# Side-chain replacements in a minibinder against the ANTAR domain protein of Holdemania

Target, the Holdemania ANTAR domain protein: MLTVLLVNNALSAETCLKSVIRRIGGQLVAQAGTLAAMTPLLKLQSLTLVLIDLPSQEETALPILLKQAKAYPDTFFLFWTASEKQRKTEWENVLLCARPVRLDPLLNQIADQAPALLQRSPALKRLAAQSRQIRQAKQVLMERGMSEDEAHHALEKMAMNLRISRGEAARQVLTENKQK

Starting binder: GIKISKEEMDKVMSQPTDKEKGKAFFNLAKKKGVDFSKIKDLEDLSKLFAILDPVLVNNPEIAKKYGKKKLQEAIEHLLDYVLELSEQFKLNS

Backbone model:
Amino acid sequence: MLTVLLVNNALSAETCLKSVIRRIGGQLVAQAGTLAAMTPLLKLQSLTLVLIDLPSQEETALPILLKQAKAYPDTFFLFWTASEKQRKTEWENVLLCARPVRLDPLLNQIADQAPALLQRSPALKRLAAQSRQIRQAKQVLMERGMSEDEAHHALEKMAMNLRISRGEAARQVLTENKQK
Amino acid sequence: GIKISKEEMDKVMSQPTDKEKGKAFFNLAKKKGVDFSKIKDLEDLSKLFAILDPVLVNNPEIAKKYGKKKLQEAIEHLLDYVLELSEQFKLNS
């Protein structure tokens, strides 16, 4: 079971993150507006995943999170940051996520850095597998000279024109590449 | 601005399931000129909430009938539907 705590201080972003949680098969069990309010909830509940989106507070929040994450090694903490310079920490259970939030990069990051989460949700596992195929297809297109953005839009255009999913478009690119 | 009448919102809210409410709301928003083809990430979805929430909450007939909480839930159903379509590349259909 993928049990989720959401730490967020803006209604519009909260609404979007709730949709993401539902899509990946998570069960939202608690919410907090600050890391300070998060702390007692961590003690009271067995959590699989904590999602942290605190724009404007990221620099002051991250050191606090890292101290707390040490105490909960079986809980994964996904922390959105504006800084692309801080992509990794020493802690295996803390994932630093870059803005803007895009579902496929997030799924690939989870699969790469927190594969144990995939076993907690069939929906997350399925979406991550599809996202890996999309990543592989984009790599093929980039080897042919496209930028990452161009490859992304090429797959979207292919799926739209053929009336198929992005995953199906990605598989078609991969199949055609093997035939060369 | 986008304007949504009470009668139009009643049609959305009368749908039998959360998914059908989301679909009905999506079609209404498209009719009102919302361009879903430009949604690339979750930040774009957040901006959509910011556009639609005041349209509903500041309409006294709609807000009086449904209340703020139910209207925000209706937007959640819309966002769920948009996210599902975005993953399936069906936003323009």

All structures and effects are computed rather than measured, each effect reflecting how a structure prediction model rates the interface.

## p.Gln72Met + p.Glu87Ala

With p.Gln72Met + p.Glu87Ala, the design ranks far lower than the starting binder, which remains the template, the best design so far. In the template's helix 5, Gln72 only grazes target Leu11, whereas Glu87 forms a salt bridge with target Arg23. Losing that charge pair is a plausible cause, but the replacements are not separated and the variant cannot be placed reliably.

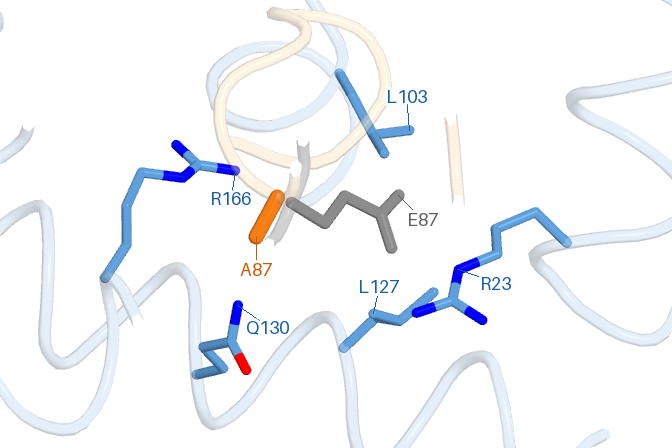
Binder p.Glu87Ala, laid onto the template's pose near target Arg23 and Arg166, with the old side chain gray, the new one orange and target residues blue. Only one of the repeated predictions is pictured each time, with dashes for its possible hydrogen bonds; the text goes by what most predictions agree on, which may be fewer bonds.

## p.Ser93Gln

The predicted effect of p.Ser93Gln is negative. Ser93 ends the binder's terminal loop and has no consistent target contact. The variant's pose is uncertain, and the contacts leave the decline unexplained.

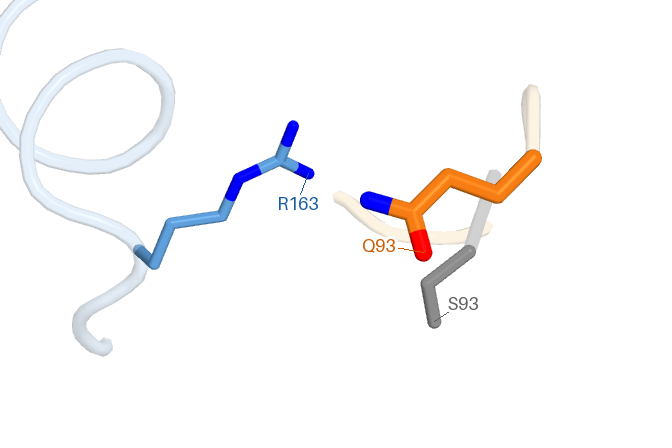
Binder p.Ser93Gln with target Arg163.

## p.Glu43Phe

The p.Glu43Phe design ranks lower than the template. Binder Glu43, in helix 3, lightly touches target loop residues Pro100 and Val101. A rigid aromatic ring may fit this spot less well than a flexible carboxylate, although no dependable pose confirms this.

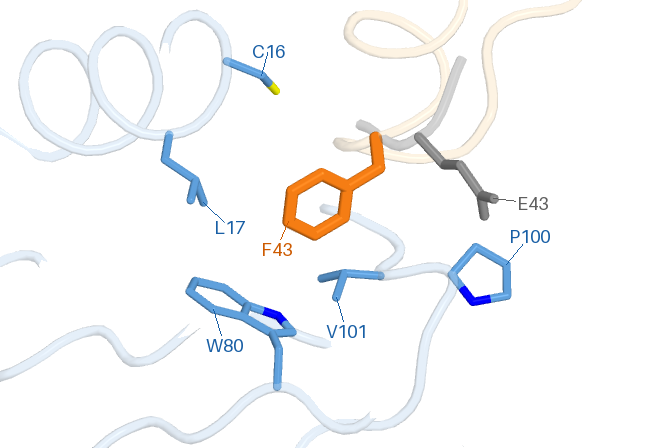
Binder p.Glu43Phe with target Trp80, Pro100 and Val101.

## p.Asp41Trp + p.Phe49Leu

Combining p.Asp41Trp + p.Phe49Leu has a strongly negative predicted effect. Binder loop residue Asp41 rests against target Pro100 and Arg102, while Phe49 in binder helix 3 covers target Leu11, Ser12 and Thr15. Added bulk at the first site or reduced coverage at the second could be responsible; the variant's placement is too uncertain to tell.

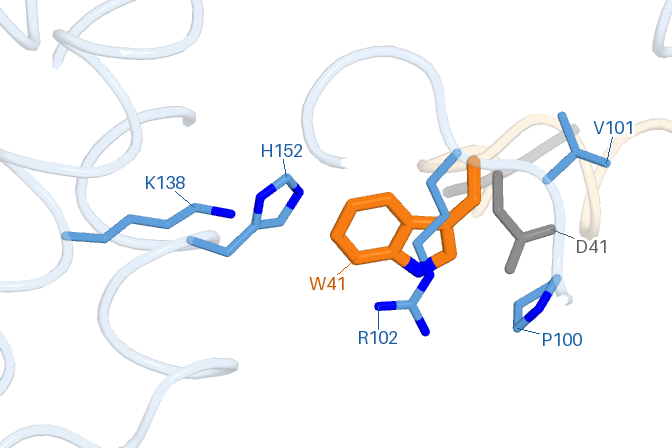
Binder p.Asp41Trp with target Pro100, Val101 and Arg102.

## p.His77Arg

The replacement p.His77Arg ranks higher, and this design becomes the template. His77, in binder helix 5, has no persistent target partner, and the arginine lies near target Arg22. Neighbouring positive charges normally repel, so the contacts do not account for the gain.

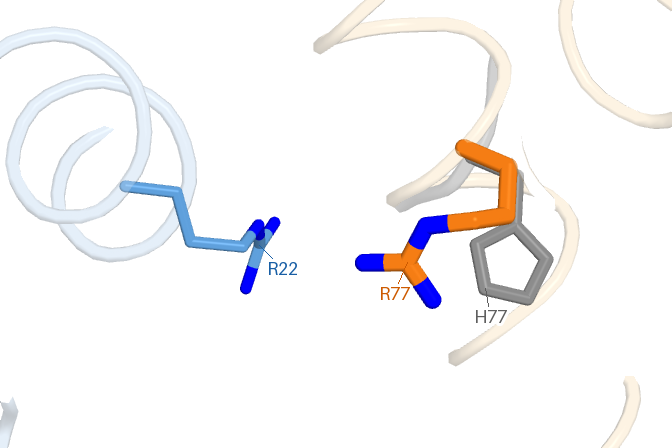
Binder p.His77Arg with target Arg22.

## p.Asp53Leu + p.Leu79Phe

For p.Asp53Leu + p.Leu79Phe, the predicted effect is strongly positive, and both enter the template. In binder helix 5, Leu79 lies against target Thr15, whereas phenylalanine reaches Cys16 as well. In helix 3, Leu53 brushes target Leu11, where aspartate has no stable contact.

Elsewhere, binder Gln72 and Glu76 gain packing against target Leu11 and Lys18, respectively. Binder Leu42 and Leu45 lose theirs against target Cys16, as does binder Phe89 against target Met160. The larger ring may cover the target helix better, and removing a charge near Leu11 may help, but neither replacement can be credited alone.

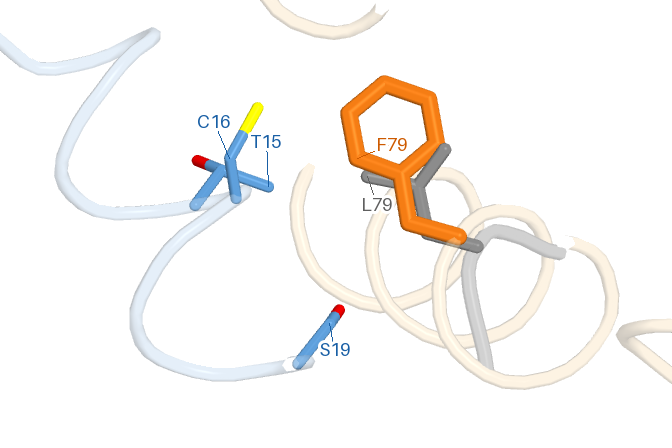
Binder p.Leu79Phe with target Thr15, Cys16 and Ser19.

## p.Phe79Tyr

Introducing p.Phe79Tyr sends the design far lower in rank. The template's Phe79 sits against target Thr15 and Cys16, and the tyrosine variant yields no trustworthy pose. Since only a hydroxyl is added, the site probably lacks either room or a hydrogen-bond partner for it.

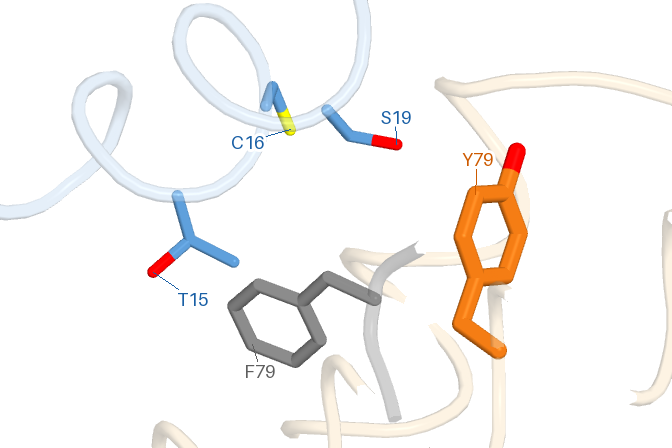
Binder p.Phe79Tyr with target Thr15, Cys16 and Ser19.

## p.Asp41Ser + p.Phe89Gly

The pair p.Asp41Ser + p.Phe89Gly has a positive predicted effect and is carried forward. Both positions lie in binder loops. Serine preserves aspartate's packing against target Pro100, and glycine keeps phenylalanine's faint contacts with target Glu156 and Arg166, though not with His152.

The clearer change is at binder Glu43, which gains a salt bridge to target Arg99, packing against Pro100 and a hydrogen bond to the Val101 backbone. Removing a nearby negative charge may let Glu43 settle there, although the glycine could also contribute.

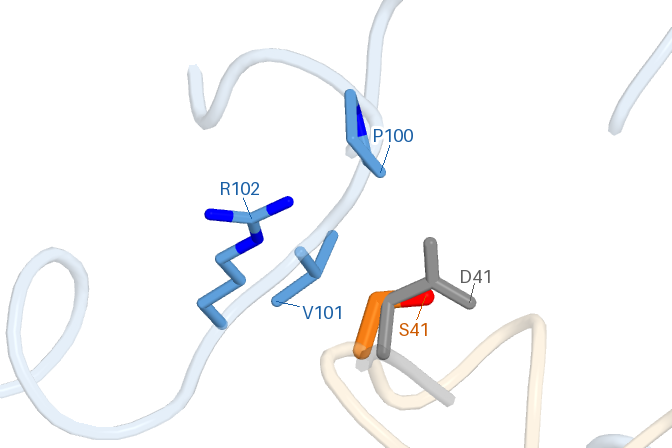
Binder p.Asp41Ser with target Pro100, Val101 and Arg102.

## p.Phe49Tyr + p.Glu76Asp

The design carrying p.Phe49Tyr + p.Glu76Asp ranks far lower. In the template, Phe49 covers target Leu11, Ser12 and Thr15. Glu76, in binder helix 5, lies against target Thr15 and Lys18, makes a backbone hydrogen bond to Ser19 and pairs with Arg22. Either a more polar ring or a shorter acid could disturb these contacts, but the variant's pose is unresolved.

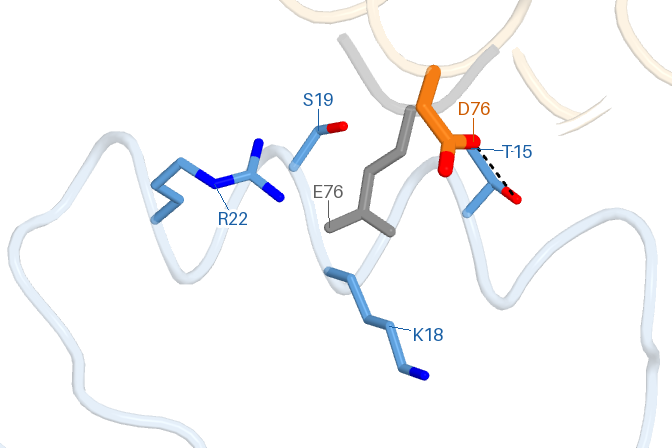
Binder p.Glu76Asp with target Thr15, Lys18, Ser19 and Arg22.

## p.Asp80Thr

A negative predicted effect follows from p.Asp80Thr. Asp80, in binder helix 5, hydrogen-bonds to target Ser19 and forms a salt bridge with Arg22. Threonine touches target Arg22 and Arg23 but makes neither polar interaction. Binder Glu76 also loses its packing against target Thr15. New contacts, including a salt bridge from binder Asp18 to target Arg22, apparently do not compensate.

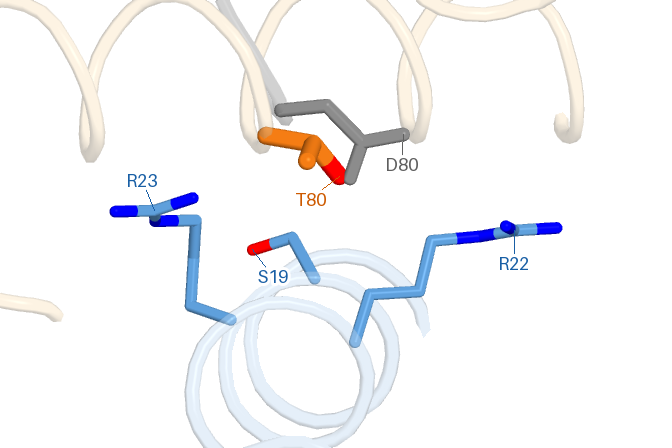
Binder p.Asp80Thr with target Ser19, Arg22 and Arg23.

## p.Val57Phe

The predicted effect of p.Val57Phe is essentially neutral, and the template keeps valine. Neither side chain at this helix 3 position consistently meets the target, which may explain the tolerance. Elsewhere, binder Asn92 gains contact with target Glu156, while binder Glu87 loses a backbone hydrogen bond to target Arg166.

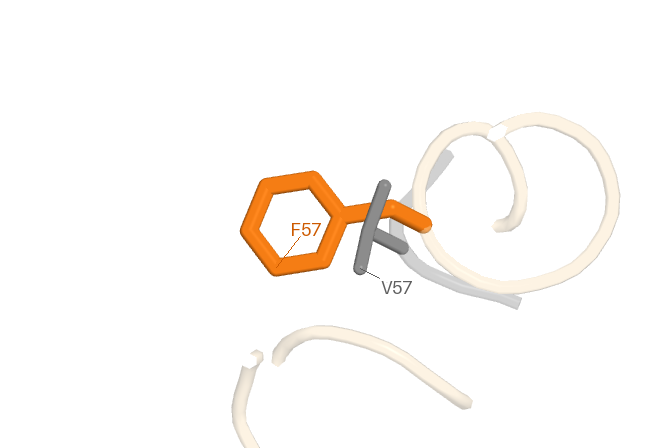
Binder p.Val57Phe, with no target residue near enough to draw.

## p.Glu43Met + p.Glu84Leu

Together, p.Glu43Met + p.Glu84Leu rank far lower than the template. Binder Glu43 engages target Arg99, Pro100 and the Val101 backbone, whereas methionine merely skims Val101. In binder helix 5, the packing of Glu84 against target Arg23 dwindles to a marginal contact with leucine. Both replacements remove an acid beside a target arginine, suggesting that charge complementarity matters, though their separate shares are unknown.

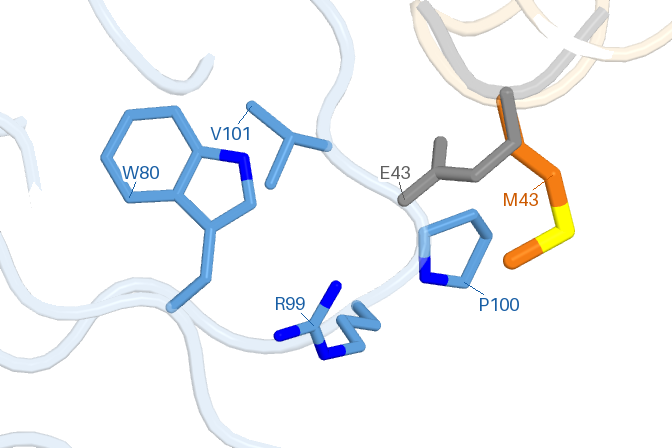
Binder p.Glu43Met with target Trp80, Arg99, Pro100 and Val101.

## p.Glu76Asp

On its own, p.Glu76Asp has a strongly negative predicted effect. The binder glutamate's interactions with target Thr15, Lys18, Ser19 and Arg22 give way to glancing contacts with Thr15, Ser19 and Arg22. Aspartate has the same charge but one methylene fewer, so reach appears decisive. This replacement could suffice to explain the result of p.Phe49Tyr + p.Glu76Asp, leaving the tyrosine's effect open.

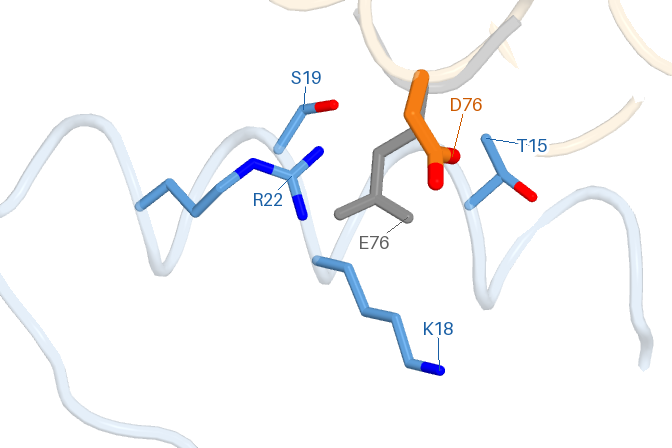
Binder p.Glu76Asp beside target Thr15, Lys18, Ser19 and Arg22.

## p.Phe49Leu

With p.Phe49Leu alone, the design ranks lower. Leucine retains the ring's contacts with target Ser12 and Thr15 but loses Leu11. That nonpolar contact seems to be worth more than the hydrogen bond that binder Ser46 gains to the backbone of target Ser12.

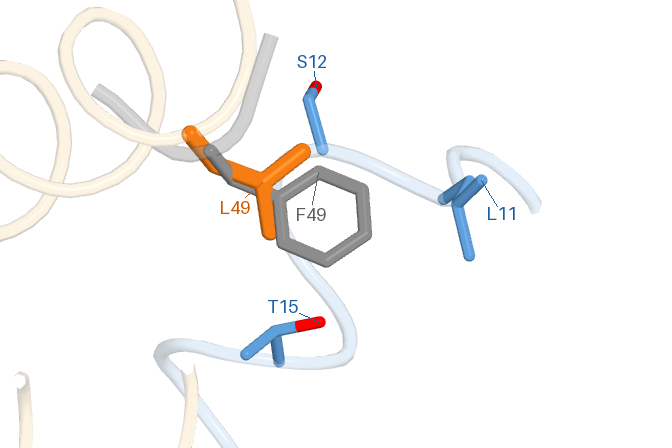
Binder p.Phe49Leu with target Leu11, Ser12 and Thr15.

## p.Phe79Ile + p.Glu87Lys

The predicted effect of p.Phe79Ile + p.Glu87Lys is large and negative. Where binder Phe79 fits against target Thr15 and Cys16, the shorter, branched isoleucine hardly reaches them. Binder Lys87 keeps the backbone hydrogen bond to target Arg166 but trades the salt bridge with Arg23 for a meeting of like charges. Binder Glu76 also loses contacts with target Lys18 and Ser19, and binder Leu83 with target Val20. Poorer packing and repulsion may both contribute.

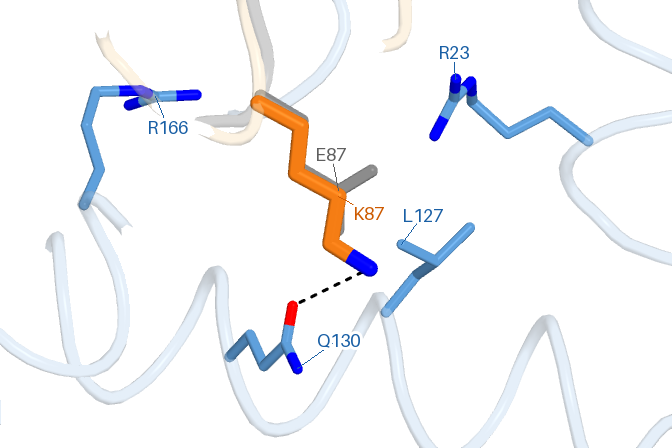
Binder p.Glu87Lys with target Arg23, Leu127, Gln130 and Arg166.

## p.Asp41Ser + p.Asp53Leu + p.His77Arg + p.Leu79Phe + p.Phe89Gly

The best design carries these five replacements, ranks far higher than the starting binder and has a confidently predicted interface.

Its sequence: GIKISKEEMDKVMSQPTDKEKGKAFFNLAKKKGVDFSKIKSLEDLSKLFAILLPVLVNNPEIAKKYGKKKLQEAIERLFDYVLELSEQGKLNS

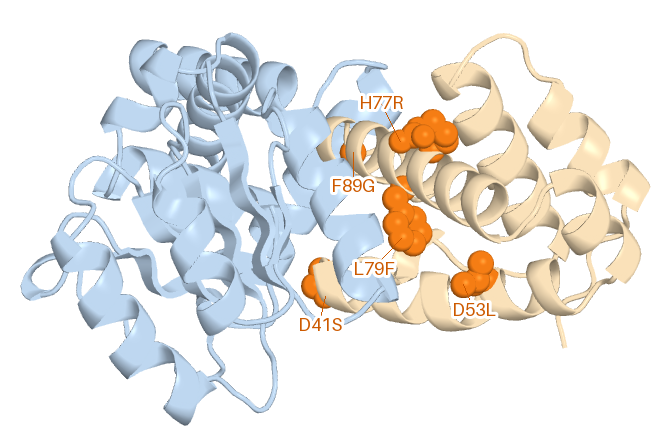
The whole final complex, with the target pale blue, the binder pale orange and side chains that differ from the start as orange spheres.

The predictions favor nonpolar coverage of the target helix from Leu11 to Val20, supplied by binder Leu42, Leu45, Phe49, Phe79 and Leu83. Phenylalanine is preferred to leucine at position 49 and strongly preferred to tyrosine at 79.

They also favor acids facing the target's arginines: binder Glu76 and Asp80 at target Arg22, binder Glu84 and Glu87 at target Arg23, and binder Glu43 at target Arg99. Single replacements support glutamate's length at 76 and a carboxylate at 80, whereas the evidence for 84 and 87 comes from pairs. Hydrogen bonds from binder Leu42 and Glu43 to the backbone of target Val101 anchor the target loop in the model.

Small residues at binder positions 41 and 89 are favored jointly, Leu53 alongside Phe79, and Arg77 for no evident reason. The changes to avoid, on these predictions, are shortening, neutralizing or reversing the interface acids, shrinking the contacting rings and adding a hydroxyl to Phe79.